Scientist: The target is the tail completion protein gp17 from Ruminococcus, or possibly one domain of it: MMYRKLGFAELAAAVLQVLRENTAYDVYDAVPEDAESPFLFAEVVGKRDSSSKTTWKETFVLHIHCIAKPSRARTEVYQMIQKAEEAMTAPLELPQGVECLTQTETGVQAMQLDETGEWHAVLGYEIMTSYGLKCK

The starting binder is a 90-residue minibinder: MSEAQRELIRRHQRNLFILLLSNFVFFKLMGVSREERDRLMRAIKDAFFAEVERKARRSERFGHLSDEEFREIARVFERQFERVMRNMNQ

The two are predicted to dock like this:
């Protein structure tokens, strides 16, 4: 018996949908050359096996990037972080047969001011999925 | 520096920053040593500019730029790279 596993593209699409539905920001998976701040983009960084002895499970690493409109202050990027984190509390819409077991915030991974005046923050997430029993 | 050179820089300045920050965070997550991370980050910056230059040379808008003009642009991206790495390695 073969289980349906979650693909990177499927996870990326679910995250984009959640951010688009629950924030007012433009949200990308590939940032356009002419994108205007503020915007978010999401990238699925990778995954690792997190199976138990009896259950197929994987953990995906996700980064959400917040690019704030130009400002010397951090106020805009802090607001973006809060809104993106709040949006991510909404359920991810995953395919049938894929169960999200945990969704963990790993915190702000980086925050730096670009010479454009745009603050850039990187939010980390881990998403654990379950697919079913190993020994059937 | 000509208008064409400034436009090419403007088009790619933020994308280089995003690429560097994304990869830096990834390498730290993976536990790559600082020495190896700095080497990999430089390789990424070099590959980024090589692609920018390759596309620009084939374009109508930038295809007229000389080798020296591309070297001037490369130095701008080198300075940006150095600033980003300094800030990230604090």
């Amino acid at each position: 018996m073969m289980y349906r596993k979650l693909g990177f593209a499927e996870l990326a699409a679910a995250v984009l949908q959640v951010l688009r539905e629950n924030t007012a920001y433009d949200v990308y998976d590939a940032v356009p050359e002419d994108a205007e701040s503020p915007f978010l983009f999401a990238e699925v960084v990778g995954k690792r096996d997190s199976s138990s002895k009896t259950t197929w499970k994987e953990t995906f690493v996700l980064h959400i990037h917040c690019i704030a409109k130009p400002s010397r202050a951090r106020t805009e990027v802090y607001q973006m972080i809060q809104k993106a984190e709040e949006a991510m509390t909404a359920p991810l819409e995953l395919p049938q047969g894929v169960e999200c077991l945990t969704q963990t915030e790993t915190g702000v991974q980086a925050m730096q001011l670009d010479e454009t005046g745009e603050w850039h923050a990187v939010l980390g997430y881990e998403i654990m999925t379950s697919y079913g029993l190993k020994c059937k | 520096m000509s208008e064409a050179q400034r436009e090419l820089i403007r088009r790619h300045q933020r994308n280089l920053f995003i690429l560097l920050l994304s990869n830096f965070v990834f390498f730290k997550l993976m536990g790559v040593s600082r020495e190896e991370r700095d080497r990999l980050m430089r390789a990424i910056k070099d590959a980024f500019f090589a692609e920018v230059e390759r596309k620009a040379r084939r374009s109508e808008r930038f295809g007229h730029l000389s080798d020296e003009e591309f070297r001037e642009i490369a130095r701008v991206f080198e300075r940006q790279f150095e600033r980003v790495m300094r800030n990230m390695n604090q």

How does it sit?

Colleague: All structures and binding effects here are computed, not measured. Binder helix 1 lies across the target's strands, with Phe17, Ile18 and Leu21 around target His120, and Val25, Phe26 and Leu29 further along. Binder Arg14 pairs with target Glu118, while helix 3 reaches target Gln112 and Glu115. This is our first baseline.

Scientist: Suppose I claim that Ile18 to Val with Ser22 to Pro makes a better binder. Do you agree?

Colleague: I disagree; predicted binding is far worse, with no reliable pose. Ile18 rests on target Phe41 and His120, and Ser22 hydrogen-bonds to target Glu43 and His65. Valine has less reach, while proline removes the hydroxyl and may distort the helix.

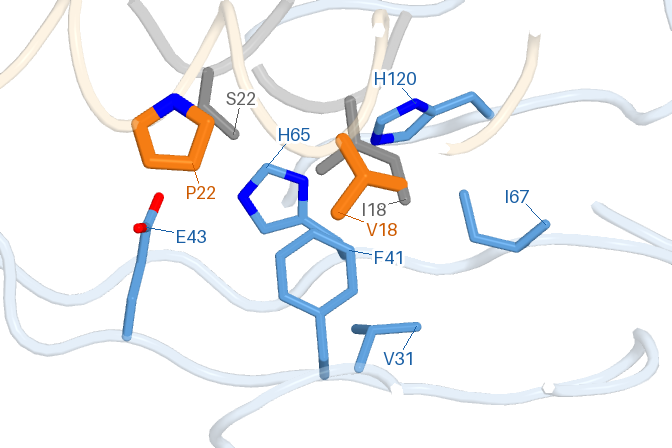
Ile18 to Val and Ser22 to Pro near target Phe41, Glu43 and His65, with old side chains gray, new ones orange and target residues blue. In every panel, a dashed line is a polar contact in that particular model; the text follows the consensus of the predictions, so the two can differ.

Scientist: What do Val25 to Ile and Met88 to Arg do to the complex?

Colleague: They are predicted to strengthen it, making this the baseline. The longer Ile25 keeps target His63 and Gln109 and adds Val122. Arg88 hydrogen-bonds to target Gln112, which methionine only rested against. Either could help, although binder Leu29 loses target Val61.

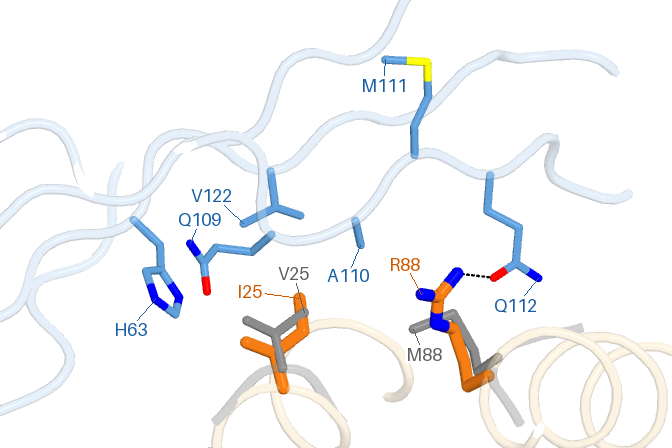
Val25 to Ile and Met88 to Arg with target His63, Gln109, Gln112 and Val122.

Scientist: Do Arg14 to Gln and Val84 to Ser improve binding?

Colleague: No, predicted binding collapses, and the placement is uncertain. Arg14 links target Glu118, Phe39 and the Ala35 backbone, and glutamine lacks its charge and reach. Val84 only grazes target Gln112, so I suspect the arginine's loss more.

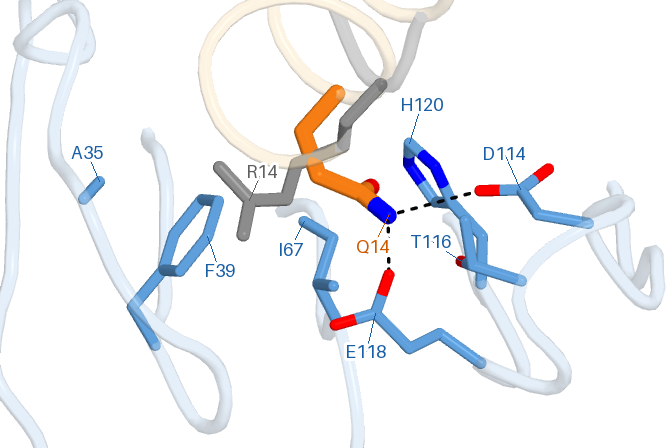
Arg14 to Gln with target Ala35, Phe39 and Glu118.

Scientist: Say I call Phe17 to His with Arg88 to Met an improvement.

Colleague: I'd disagree; it is predicted to bind worse. His17 gains hydrogen bonds to target Gln112 and Asp114, but no longer packs against Gln112 as phenylalanine does. Met88 trades the Gln112 hydrogen bond for contact with target Ala110. The new polar bonds apparently don't compensate.

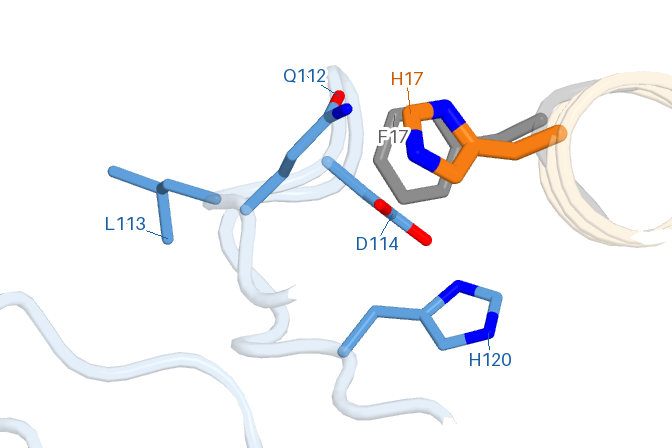
Phe17 to His with target Gln112, Asp114 and His120.

Scientist: How do Arg11 to Glu and Gln80 to His affect the complex?

Colleague: They weaken it greatly in the prediction. Arg11 only brushes target Glu33, and glutamate puts a like charge beside it, probably causing repulsion. His80 still meets target Glu115 but loses glutamine's hydrogen bond to Asp114. Binder Phe17 also leaves target Gln112 and His120.

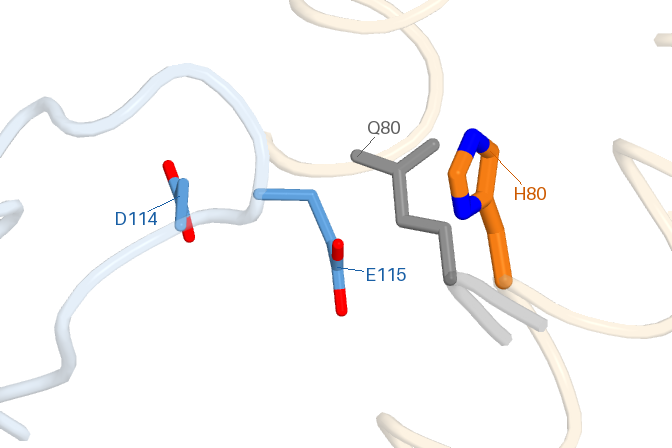
Gln80 to His with target Asp114 and Glu115.

Scientist: Does Leu21 to Tyr with Gln80 to Phe bind better?

Colleague: No, much worse by prediction, with no dependable pose. Leu21 nestles among target Ala110, His120 and Val122, where tyrosine's hydroxyl may be hard to accommodate. Phenylalanine at 80 cannot supply the side-chain hydrogen bond to target Asp114.

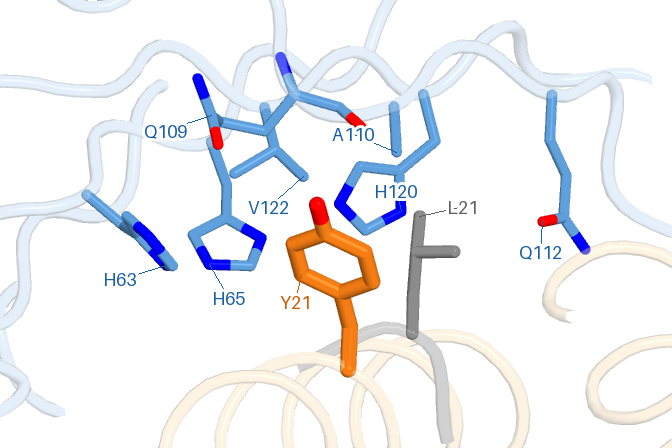
Leu21 to Tyr with target Ala110, His120 and Val122.

Scientist: My next claim is that Phe17 to Lys with Ser22 to Lys beats the baseline.

Colleague: The prediction disagrees: binding is far worse, and no convincing complex forms. Target Asp114 and Glu43 might seem to invite lysines, but these mutations replace a well-packed ring and a small hydrogen-bonding group with long, charged chains that may not fit.

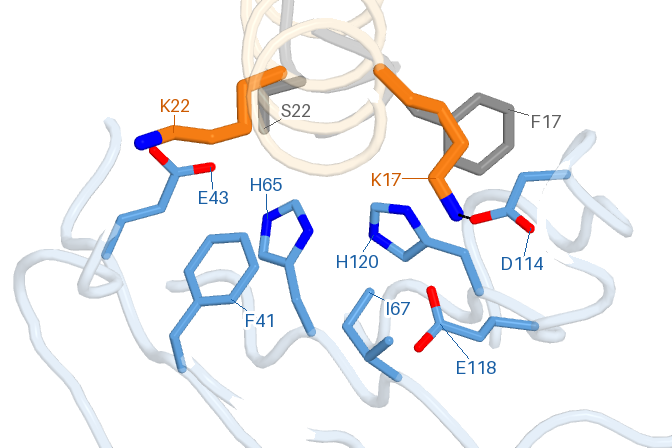
Phe17 to Lys and Ser22 to Lys with target Glu43, His65, Asp114 and His120.

Scientist: What do Phe26 to Tyr and Asn87 to Gln do?

Colleague: They strengthen the modelled complex, and both join the baseline. Tyr26 keeps a ring on target Val45, and the longer Gln87 stays against target Gln112. Their partners are unchanged, so the contacts don't explain the gain.

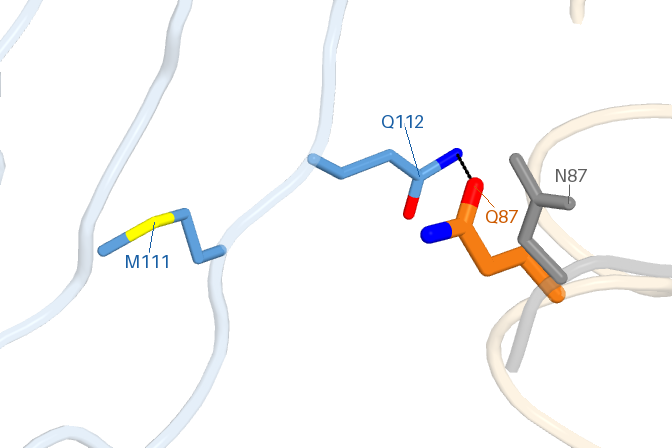
Asn87 to Gln with target Met111 and Gln112.

Scientist: On this baseline, do Phe17 to His and Arg88 to Met help?

Colleague: No, predicted binding falls sharply. His17 again hydrogen-bonds to target Gln112 and Asp114, but now also loses the packing on His120. Met88 gives up its bond to target Gln112 and settles on Ala110, and binder Gln80 loses its bond to target Asp114.

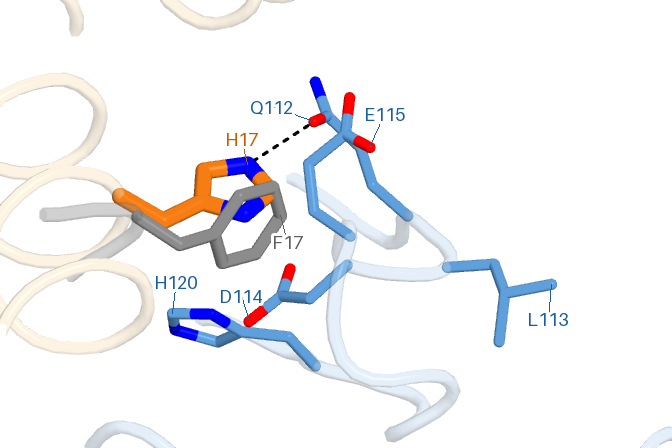
Phe17 to His with target Gln112, Asp114 and His120.

Scientist: Would you agree that Leu29 to Val with Val84 to Ile is a better binder?

Colleague: No, it is expected to be far worse. Leu29 reaches target Val61 in this baseline, whereas the shorter valine has no lasting target contact. Ile84 skims target Gln112 just as valine does, so the visible loss is at 29.

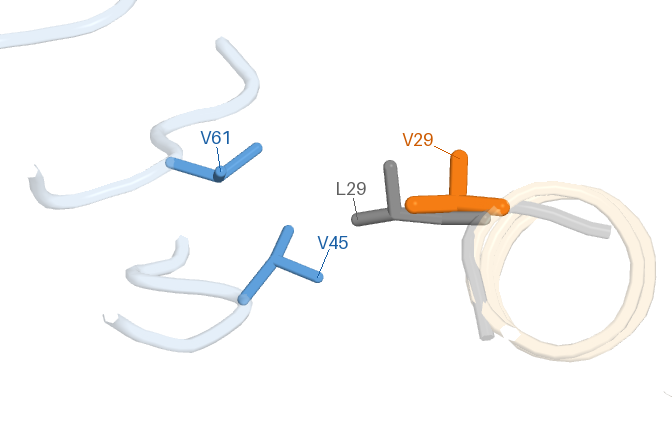
Leu29 to Val with target Val45 and Val61.

Scientist: What does Leu29 to Val do alongside Val84 to Ser?

Colleague: That pair weakens the predicted complex. Val29 again misses target Val61, only grazing Gln109, and Ser84 loses valine's faint touch on target Gln112. Binder Phe17 also slips off target Gln112 and His120. The shared mutation suggests that 29 needs leucine's reach, but neither design isolates it.

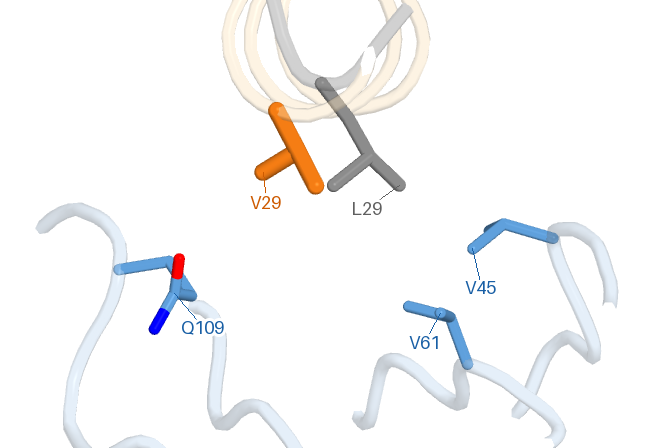
Leu29 to Val with target Val45, Val61 and Gln109.

Scientist: Do Gln13 to Lys and Leu21 to Phe raise binding?

Colleague: No, predicted binding stays about the same, so the baseline stands. Lys13 keeps target Thr116 and adds a salt bridge to Glu115. Phe21 retains leucine's partners and adds target Met111 and Gln112. However, binder Ser22 loses its bond to target Glu43, and binder Ile25 leaves target His63. Gains and losses may cancel.

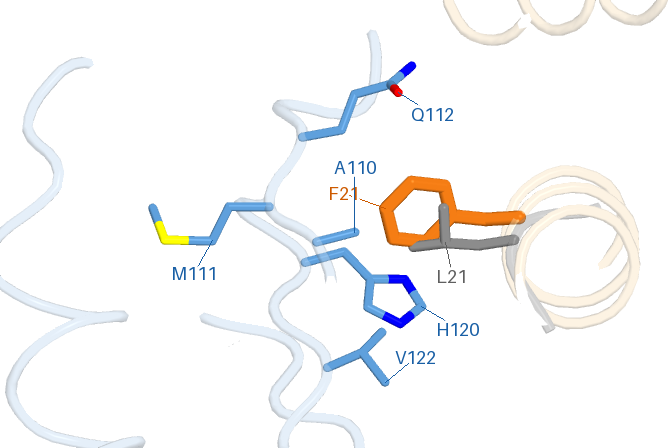
Leu21 to Phe with target Ala110, Met111, Gln112, His120 and Val122.

Scientist: Suppose I say Tyr26 to Phe with Arg88 to Met is better.

Colleague: I disagree; it is predicted to be worse. Either ring at 26 rests on target Val45, while Met88 touches target Gln112 without arginine's hydrogen bond. That bond is a plausible cause, though the missing tyrosine hydroxyl could matter too.

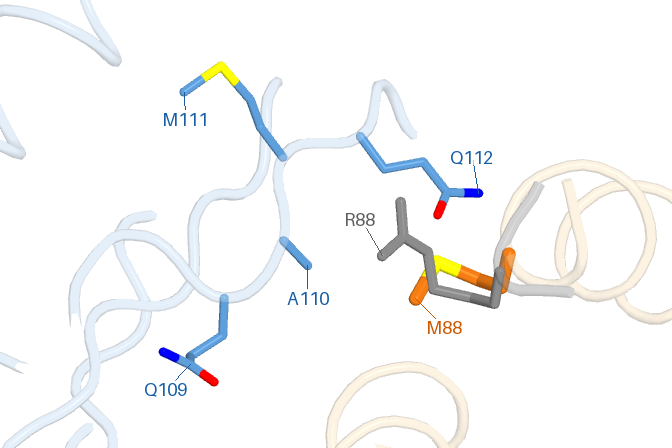
Arg88 to Met with target Ala110 and Gln112.

Scientist: What becomes of the complex with Arg14 to Asn and Ser22 to Ala?

Colleague: It is predicted to be far weaker, with no trustworthy pose. Asparagine is short and neutral, so it cannot form arginine's salt bridge with target Glu118. Alanine is small like serine, but lacks the hydroxyl that bonds to target Glu43.

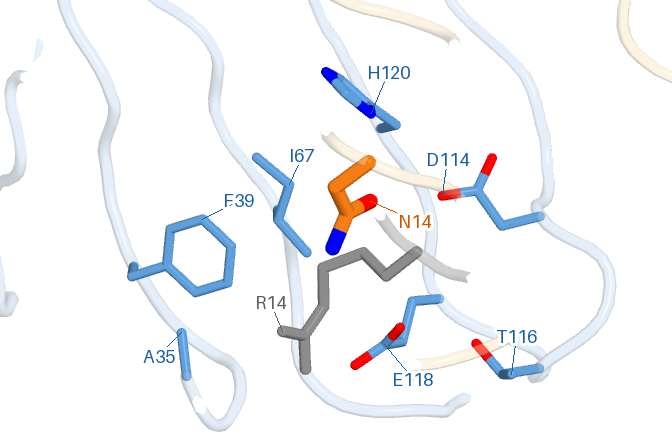
Arg14 to Asn with target Ala35, Phe39 and Glu118.

Scientist: Does Lys55 to Arg with Gln87 to Glu bind better?

Colleague: Yes, predicted binding rises, and this becomes the baseline. Lys55, on helix 2, has no stable target contact, whereas arginine's longer, broader charged group forms a salt bridge with target Glu33. Glu87 lies against target Gln112 as glutamine does. The bridge is the likelier explanation, though the mutations arrive together.

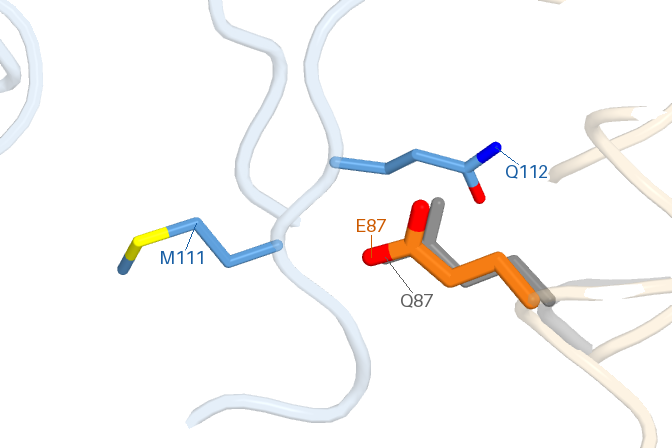
Gln87 to Glu with target Met111 and Gln112.

Scientist: I claim His12 to Thr with Arg88 to Met improves on that.

Colleague: I disagree; modelled binding is far worse. Either residue at 12 scarcely meets target Glu33. Met88 again exchanges the bond to target Gln112 for contact with Ala110, while binder Gln13 and Ile18 lose target Thr116 and Val31, respectively.

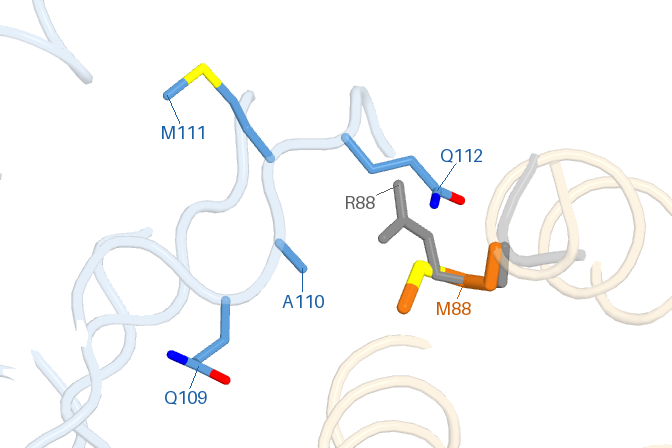
Arg88 to Met with target Ala110 and Gln112.

Scientist: What do Phe17 to His and Lys28 to Arg do to the complex?

Colleague: They severely weaken it in the prediction, leaving the pose unresolved. Lys28 has no consistent target contact, so suspicion falls on swapping the hydrophobic ring over target Gln112, Asp114 and His120 for a smaller, polar one.

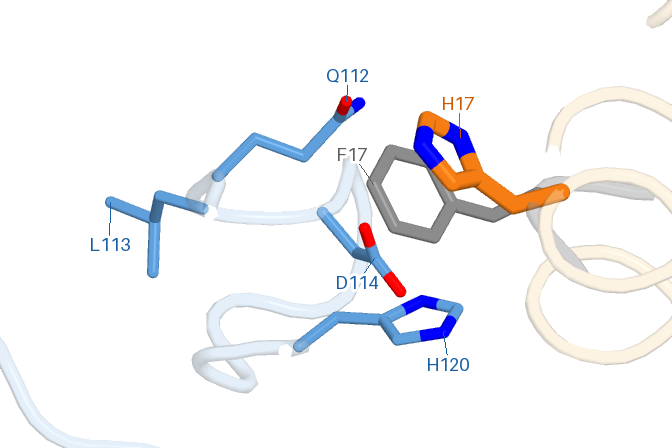
Phe17 to His with target Gln112, Asp114 and His120.

Scientist: Do Tyr26 to Leu and Glu87 to Asp improve binding?

Colleague: No, predicted binding drops. Leu26 hardly reaches target Val45, where tyrosine sits firmly. Asp87 keeps contact with target Gln112 and even adds a hydrogen bond, so the lost ring seems the likelier cost.

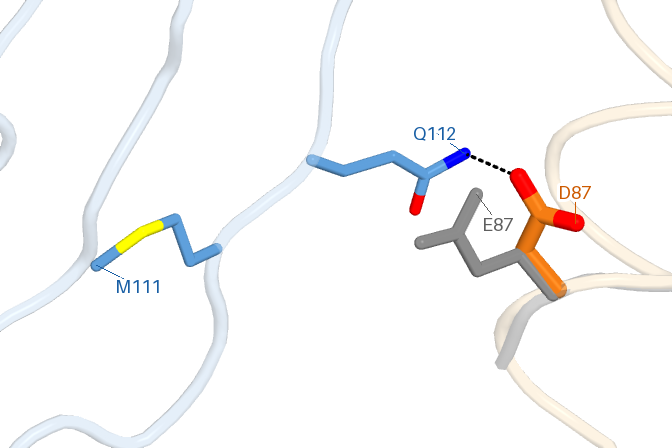
Glu87 to Asp with target Met111 and Gln112.

Scientist: Which design is best overall?

Colleague: The one carrying Val25 to Ile, Phe26 to Tyr, Lys55 to Arg, Asn87 to Glu and Met88 to Arg. It is predicted to bind far better than the start, with a confidently modelled interface.

Its sequence is: MSEAQRELIRRHQRNLFILLLSNFIYFKLMGVSREERDRLMRAIKDAFFAEVERRARRSERFGHLSDEEFREIARVFERQFERVMRERNQ

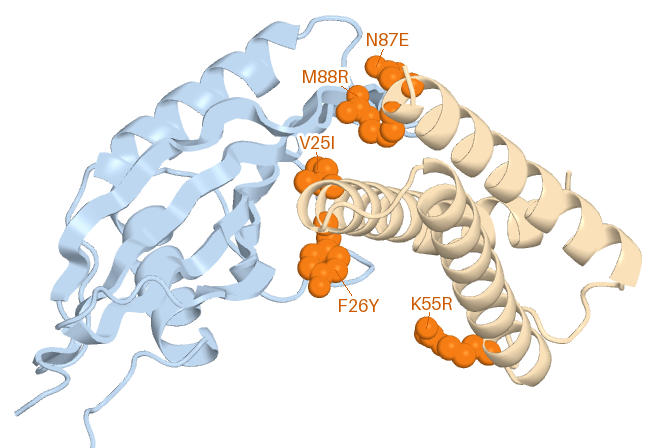
The final complex, with the target pale blue, the binder pale orange and side chains that differ from the start as orange spheres.

Scientist: So what does this target want from a binder?

Colleague: Mutations come in pairs, so individual roles are inferences. The predictions favor a hydrophobic face on helix 1: Phe17, Ile18 and Leu21 around target His120, Ile25 reaching target Val122, and an aromatic ring at 26 over target Val45. Phenylalanine appears tolerated at 21.

Around that face, they favor arginines at 14, 55 and 88, facing target Glu118, Glu33 and Gln112 respectively. They also favor a small hydroxyl at 22 for target Glu43, glutamine at 80 for target Asp114, and retaining Arg83 by target Glu115, with Glu87 alongside target Gln112.

They argue against polar replacements at 17, neutral ones at 14, methionine at 88, shortening Leu29, proline within helix 1 and negative charge beside target Glu33. Extra hydrogen bonds don't appear to repay lost hydrophobic packing.